The starting design was a 76-residue minibinder modelled against a ClpS core domain-containing adaptor protein from Bacteroidota. All structures and outcomes described here were computed, and none was measured in an assay.

Target sequence: MTNTKKNETKERKKNKDNSLANKLENNMLILHNDEVNTFEYVIDILIKVCGHNTEQAEQCAYITHYKGKCDIKKGSFEYLKVYKDDLINKGLNVTID

Starting binder sequence: MIYEVELTLERVAYGDSFSPEIVESALEMLRGREDIDDLERELVEELLEVVKRGASKREIREKAKELLRRYRRARQ

The two are predicted to dock like this:
């Protein structure tokens, strides 16, 4: 019946709640393995878009390949959405959890 | 994700950094591919040998530069 988004009734309270701030920043941008992109392309994109250093990007690509996914950035949903959209546009398989 | 021979050699030869351990893993995956040709297989084996014997990153990089030149000359 109602076409409600999540819990959008109202911003409840944002006075001074460190617990709420932590929940708002507890989202994770996740890279998922794919069978199309080269390791070098993914590494370059992680460096250029996500700000990984080379070692971090190497490790993330390695983990993604062997474990299926890797956490690449943490933050608020709105912060991560910018990265997610950019990475999807560049052909990577990413989600926000 | 996939590894490709030329891209791997280029990253080792001219990239700003690499982990020898990850490069070894990449070369092992390349060695296992059925679709690389005899030259590519030879180059992968030569670099893998250098990495496996614990050569310095400088030595590994210099070898990769040599191998990349051979790869590109053969592809002209």
């Amino acid at each position: 019946m109602t076409n409600t988004k999540k819990n959008e009734t109202k911003e409840r309270k944002k006075n001074k709640d460190n617990s709420l701030a932590n929940k708002l920043e507890n989202n994770m941008l996740i890279l998922h393995n794919d069978e199309v992109n080269t390791f070098e392309y993914v590494i370059d994109i992680l460096i250029k878009v996500c700000g990984h250093n080379t070692e971090q990007a190497e490790q993330c690509a390695y983990i993604t390949h062997y474990k299926g996914k890797c956490d690449i950035k943490k933050g608020s949903f709105e912060y991560l959405k910018v990265y997610k959209d950019d990475l999807i546009n560049k052909g990577l398989n990413v989600t926000i959890d | 994700m996939i590894y490709e021979v030329e891209l791997t050699l280029e990253r080792v030869a001219y990239g700003d950094s690499f982990s020898p351990e990850i490069v070894e893993s990449a070369l092992e995956m390349l060695r296992g591919r059925e679709d690389i040709d005899d030259l590519e297989r030879e180059l992968v084996e030569e670099l893998l040998e250098v990495v496996k014997r614990g050569a310095s990153k400088r030595e590994i990089r210099e070898k990769a530069k040599e191998l990349l030149r051979r790869y590109r000359r053969a592809r002209q």

The binder's N-terminus lay along a target loop. The side chain of binder M1 nestled among target F39, V42, A61, T64 and H65, while its backbone hydrogen-bonded to target N33, D34 and H65. Binder I2 made backbone hydrogen bonds with target N37 and F39. From the binder's first helix, L7 rested on target T38 and E40, and R11 formed salt bridges with target E40 and E58. The following binder loop passed target T54 and E58, and the second helix ran beside target Y62, H65 and Y66. This design served as the current lead until a candidate scored above it.

The first candidate combined the binder substitutions D16->L and F18->Y and scored below the starting design. Both positions lay in the loop between the first two helices, where D16 had hydrogen-bonded to target T54 and F18 had only grazed target E58. Leucine cannot make that side-chain bond, but the candidate could not be placed reliably on the target, and the cause remained uncertain.

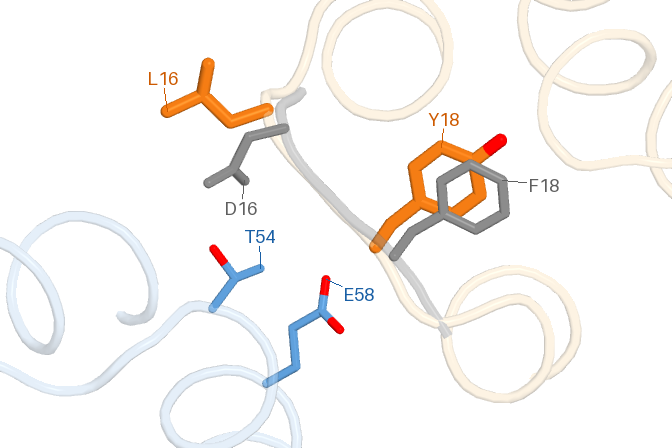
Binder D16->L and F18->Y are shown with old side chains in gray, new ones in orange, and target T54 and E58 in blue. These views use one predicted model apiece and draw its polar contacts as dashes; the discussion ignores those that don't recur across predictions.

M1->W with R11->V gave a large predicted loss. The model no longer settled on a bound arrangement. Tryptophan may have been too bulky for the pocket that held the flexible methionine, and valine could not replace arginine's salt bridges to target E40 and E58. Either change could have been responsible.

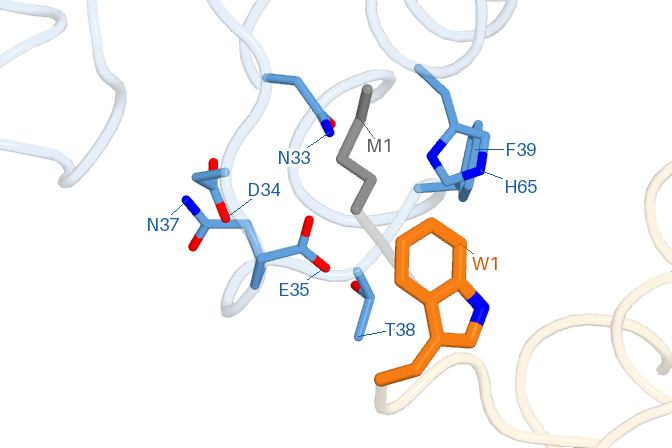
Binder M1->W is laid onto the earlier design's pose, near target N33, D34, F39 and H65.

E21->F alone left predicted binding about the same and was not kept. The glutamate, in the binder's second helix, had no consistent partner on the target. Phenylalanine reached target Y62, but binder S17 lost contact with target T54, so one small effect may have offset another.

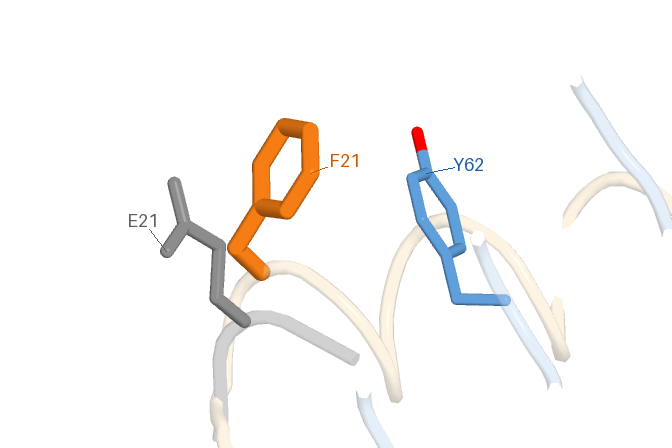
Binder E21->F is shown beside target Y62.

Together, E4->D and L7->F were predicted to weaken binding greatly. Binder E4 had touched target T38, and L7 had lain against target T38 and E40. A shorter acid might have fallen out of reach, or a rigid ring might have crowded the first helix away from the target, though no dependable complex was available to distinguish these possibilities.

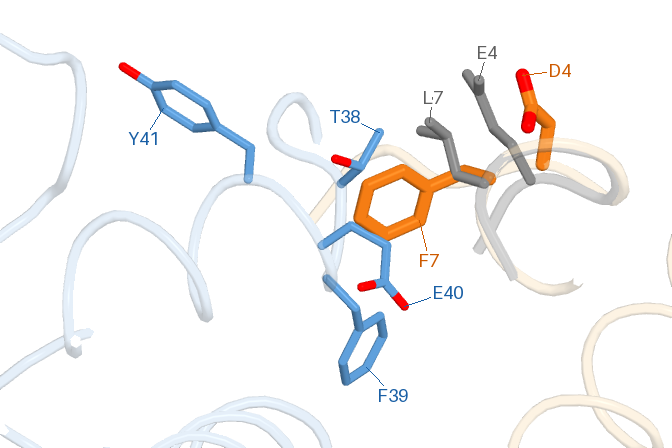
Binder E4->D and L7->F are overlaid on the earlier design's pose, with target T38, F39, E40 and Y41.

The pair Y3->I and M29->F produced a large predicted gain, and this candidate became the current lead. Binder I3 retained the tyrosine's contact with target F39 and also reached target H65, which F29 touched as methionine had. Elsewhere, binder I2 gained contact with target V36, and binder R11 and I22 with target F39. Binder E4 left target T38, and binder S25 lost its hydrogen bond to target Y66. The smaller residue at position 3 may have let the binder close more snugly around target F39, although this candidate did not separate the two substitutions.

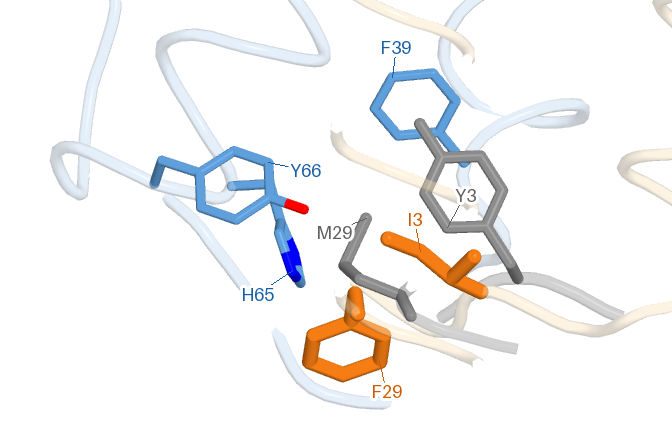
Binder Y3->I and M29->F are shown with target F39, H65 and Y66.

With I2->H and I22->Y, predicted binding was much weaker than for the current lead. Binder H2 preserved the backbone bonds to target N37 and F39 and added a hydrogen bond to the backbone of target E35, but gave up isoleucine's packing against target N37 and T38. Binder Y22 met target I43 and E58, whereas I22 had fitted among target F39, E58, Q59 and Y62. Despite some new contacts nearby, binder R11 lost its salt bridge to target E40 and its contact with target F39, suggesting that the larger side chains disturbed their neighbours' fit.

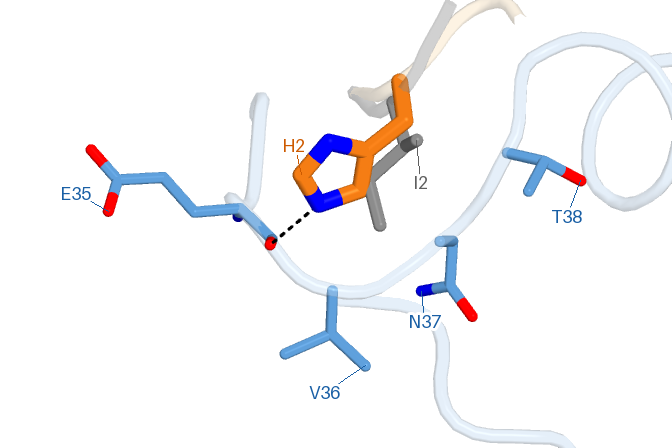
Binder I2->H is shown along target E35, V36, N37 and T38.

The single substitution R11->Q scored far below the current lead. Arginine had stretched across target F39, E40 and I43 while pairing with the carboxylates of target E40 and E58. Glutamine is shorter and uncharged, and with it the binder had no well-defined position. Arginine's charge, reach or both therefore appeared important at this acidic patch.

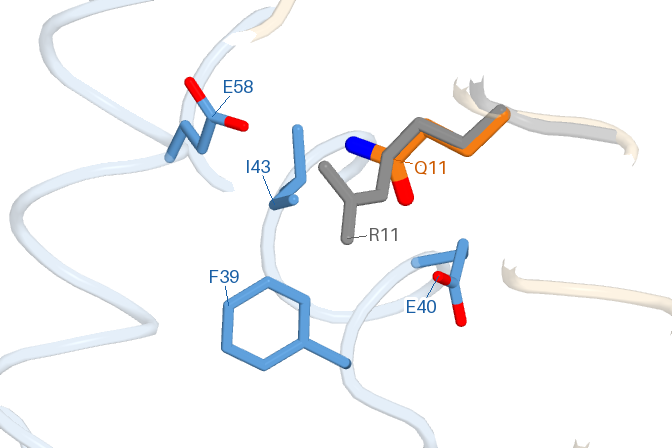
Binder R11->Q is laid onto the earlier design's pose, among target F39, E40, I43 and E58.

R11->H and S19->R were predicted to diminish binding sharply. Histidine, short and mostly neutral, was unlikely to span target E40 and E58 as R11 had. Binder S19 had bonded to target E58 through its backbone, and an arginine there did not rescue the candidate, whose placement was unreliable.

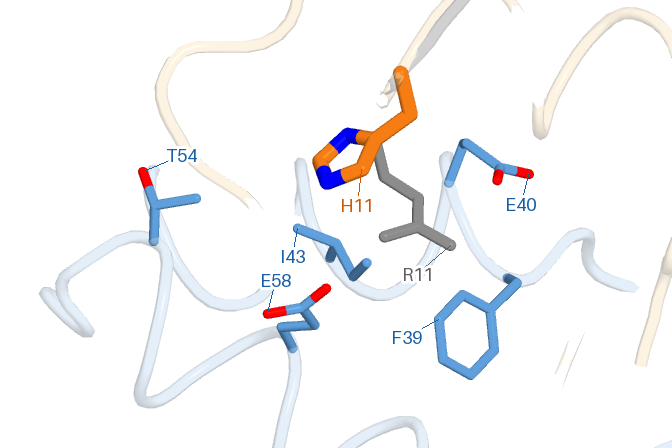
Binder R11->H is superimposed on the earlier design's pose, with target F39, E40, I43, T54 and E58.

A candidate carrying L7->R and I22->F showed a large predicted loss. Its binding mode was unresolved. Both substitutions removed aliphatic side chains from the interface, L7 from beside target T38 and E40, and I22 from between target F39 and Y62. Position 22 may have had too little room for an aromatic ring, but neither tyrosine nor phenylalanine was tried there alone.

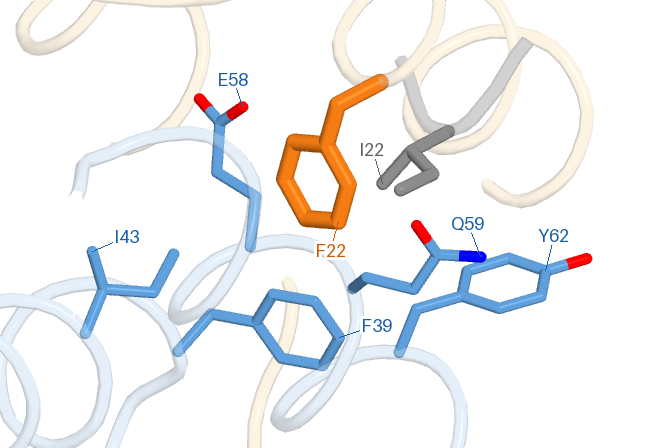
Binder I22->F is shown with target F39, I43, E58, Q59 and Y62.

G15->A and E21->F were predicted to strengthen binding, and both were carried forward in the current lead. Binder F21 again lay against target Y62, giving an aromatic contact where glutamate had offered no stable one. Position 15 had no persistent target contact before or after, though alanine could have stiffened the binder loop. Because E21->F had made little difference in the starting design, the gain may have depended on A15, on the substitutions adopted in between, or on their combination.

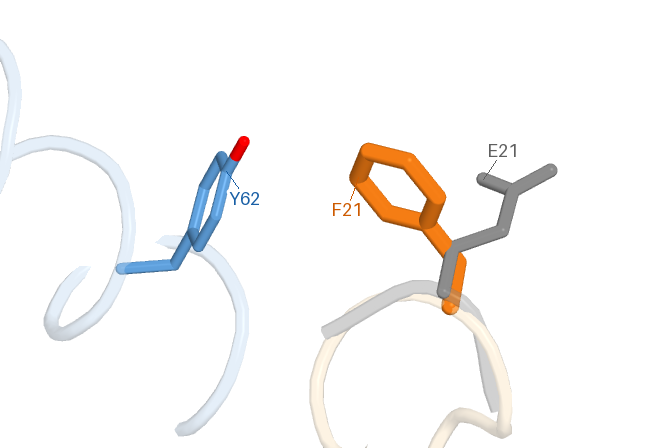
Binder E21->F is shown next to target Y62.

Predicted binding became far weaker with M1->K and F21->M. Lysine resembles methionine in length, but would bring a charge into the largely nonpolar pocket lined by target F39, V42 and A61. Methionine at binder position 21 also removed the ring that had met target Y62. The complex was too uncertain to show which mattered more.

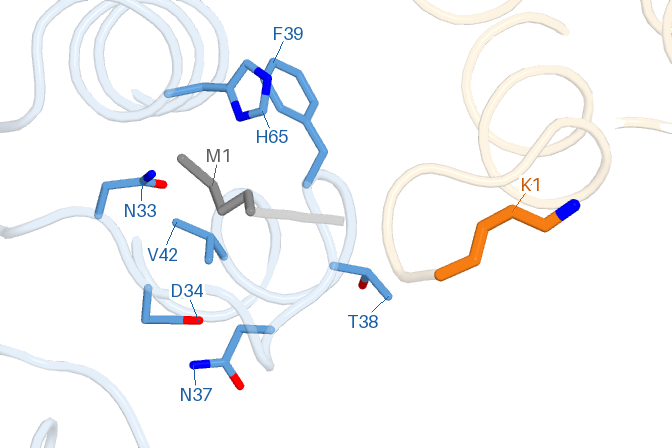
Binder M1->K is overlaid on the earlier design's pose, near target N33, D34, F39, V42 and H65.

F29->E on its own yielded a predicted gain and was adopted into the current lead. In the preceding lead, the phenylalanine had only brushed target H65 and Y66, whereas glutamate hydrogen-bonded to both. Although these target side chains are aromatic, each can donate a hydrogen bond, which probably made a carboxylate a better partner than a loosely seated ring.

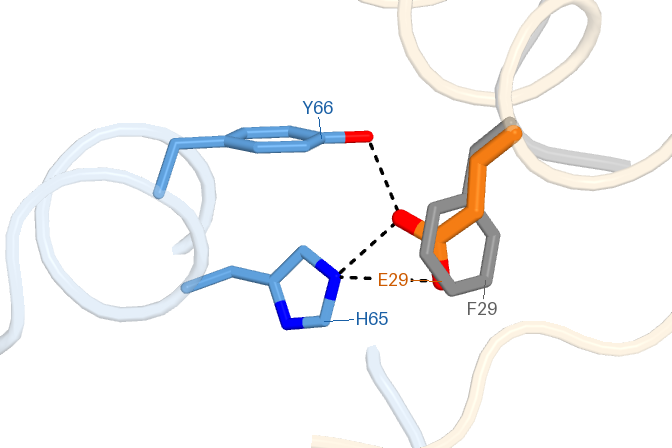
Binder F29->E is shown with target H65 and Y66.

The I22->V candidate scored about level with the current lead and was not retained. Valine preserved the contacts with target F39, E58 and Y62, suggesting that a slightly smaller branched side chain sufficed. Target E55 gained a contact with binder S17 and a salt bridge with binder K57, without evident net benefit.

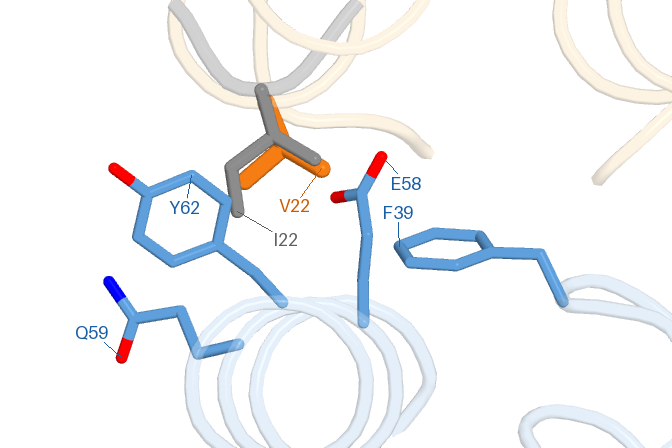
Binder I22->V is shown among target F39, E58, Q59 and Y62.

Combining M1->R with E29->T led to a large predicted loss. No trustworthy complex emerged. Like lysine, arginine would place a charge in the methionine pocket, while threonine was probably too short to reproduce glutamate's hydrogen bonds to target H65 and Y66.

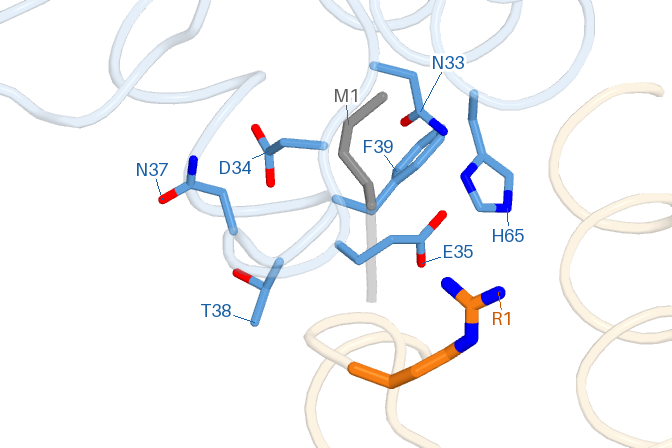
Binder M1->R is laid onto the earlier design's pose, beside target N33, D34, F39 and H65.

I3->L with D16->G scored far below the current lead. Binder L3 still touched target F39 but no longer reached target H65, and G16 traded the hydrogen bond to target T54 for a marginal contact. Binder S17 also left target T54, and binder R11 lost its packing against target F39 and E40. Altered branching at position 3, a more flexible loop, or both may have loosened the interface.

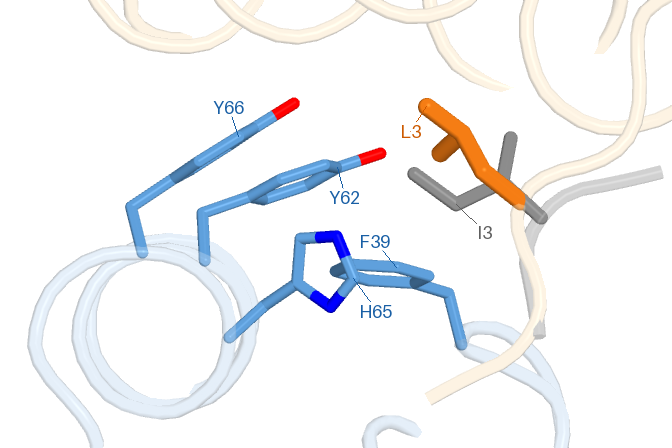
Binder I3->L is shown with target F39, Y62, H65 and Y66.

The substitutions I3->Y and R11->K were predicted to weaken binding substantially. Lysine kept the salt bridge to target E58, but not the one to target E40 or arginine's packing across target F39, E40 and I43. The restored tyrosine hydrogen-bonded to target Y66 but lacked isoleucine's contact with target H65, and binder I2 drew away from target E35 and V36. Positive charge alone may thus have been insufficient at position 11, although the reversion at position 3 could also explain the loss.

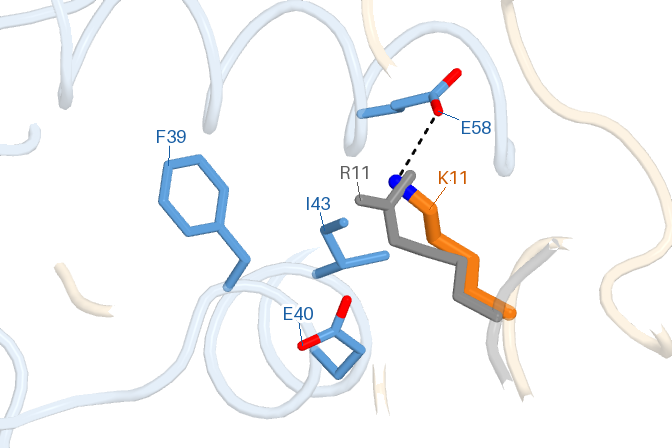
Binder R11->K is shown among target F39, E40, I43 and E58.

D16->Q and S17->A brought no appreciable change in predicted binding, and the current lead stood. Glutamine lost the hydrogen bond to target T54, while alanine maintained serine's contact with that residue and added one with target E55. Binder I2 also gained packing against target N37. The D16 hydrogen bond therefore seemed dispensable in this setting, and its removal alone was unlikely to explain the losses in candidates carrying leucine or glycine there.

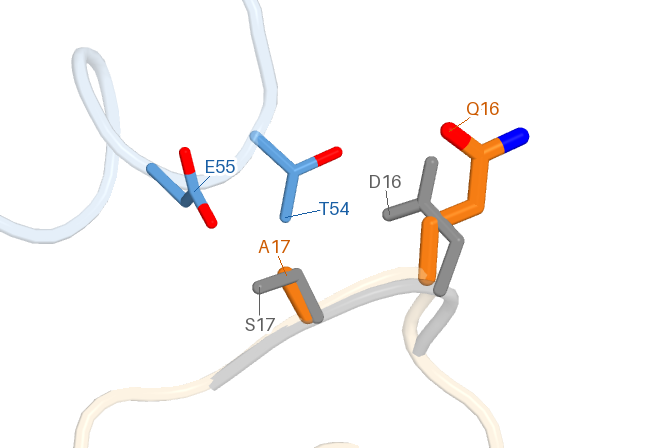
Binder D16->Q and S17->A are shown beside target T54 and E55.

The best design overall carried Y3->I, G15->A, E21->F and M29->E, the last reached by way of phenylalanine. It scored far above the starting design, and its interface was predicted with confidence.

Final binder sequence: MIIEVELTLERVAYADSFSPFIVESALEELRGREDIDDLERELVEELLEVVKRGASKREIREKAKELLRRYRRARQ

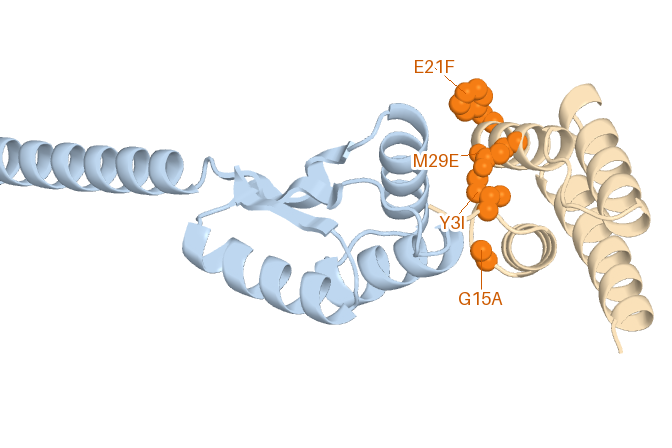
The whole final complex is shown with the target in pale blue, the binder in pale orange, and side chains that differ from the start as orange spheres.

Taken together, the predictions favored a binder with an N-terminal methionine in the pocket formed by target F39, V42, A61, T64 and H65, and with the backbone of its first two residues hydrogen-bonded to the adjacent target loop. They also favored arginine at binder position 11, spanning target E40 and E58, and glutamate at position 29, bonding to target H65 and Y66. These last two preferences were each supported by a single substitution. Around target T38 and F39, the preferred binder side chains were aliphatic: isoleucine at positions 2 and 3, leucine at 7, and isoleucine or valine at 22. Phenylalanine at 21, against target Y62, was favored in company with alanine at 15, while positions 16 and 17 tolerated a glutamine and alanine pair. The predictions argued against replacing binder R11 and, on the less direct evidence of paired substitutions, against bulky aromatic or positively charged residues at positions 1 and 7, aromatic rings at 2, 3 and 22, leucine at 3, and leucine or glycine at 16.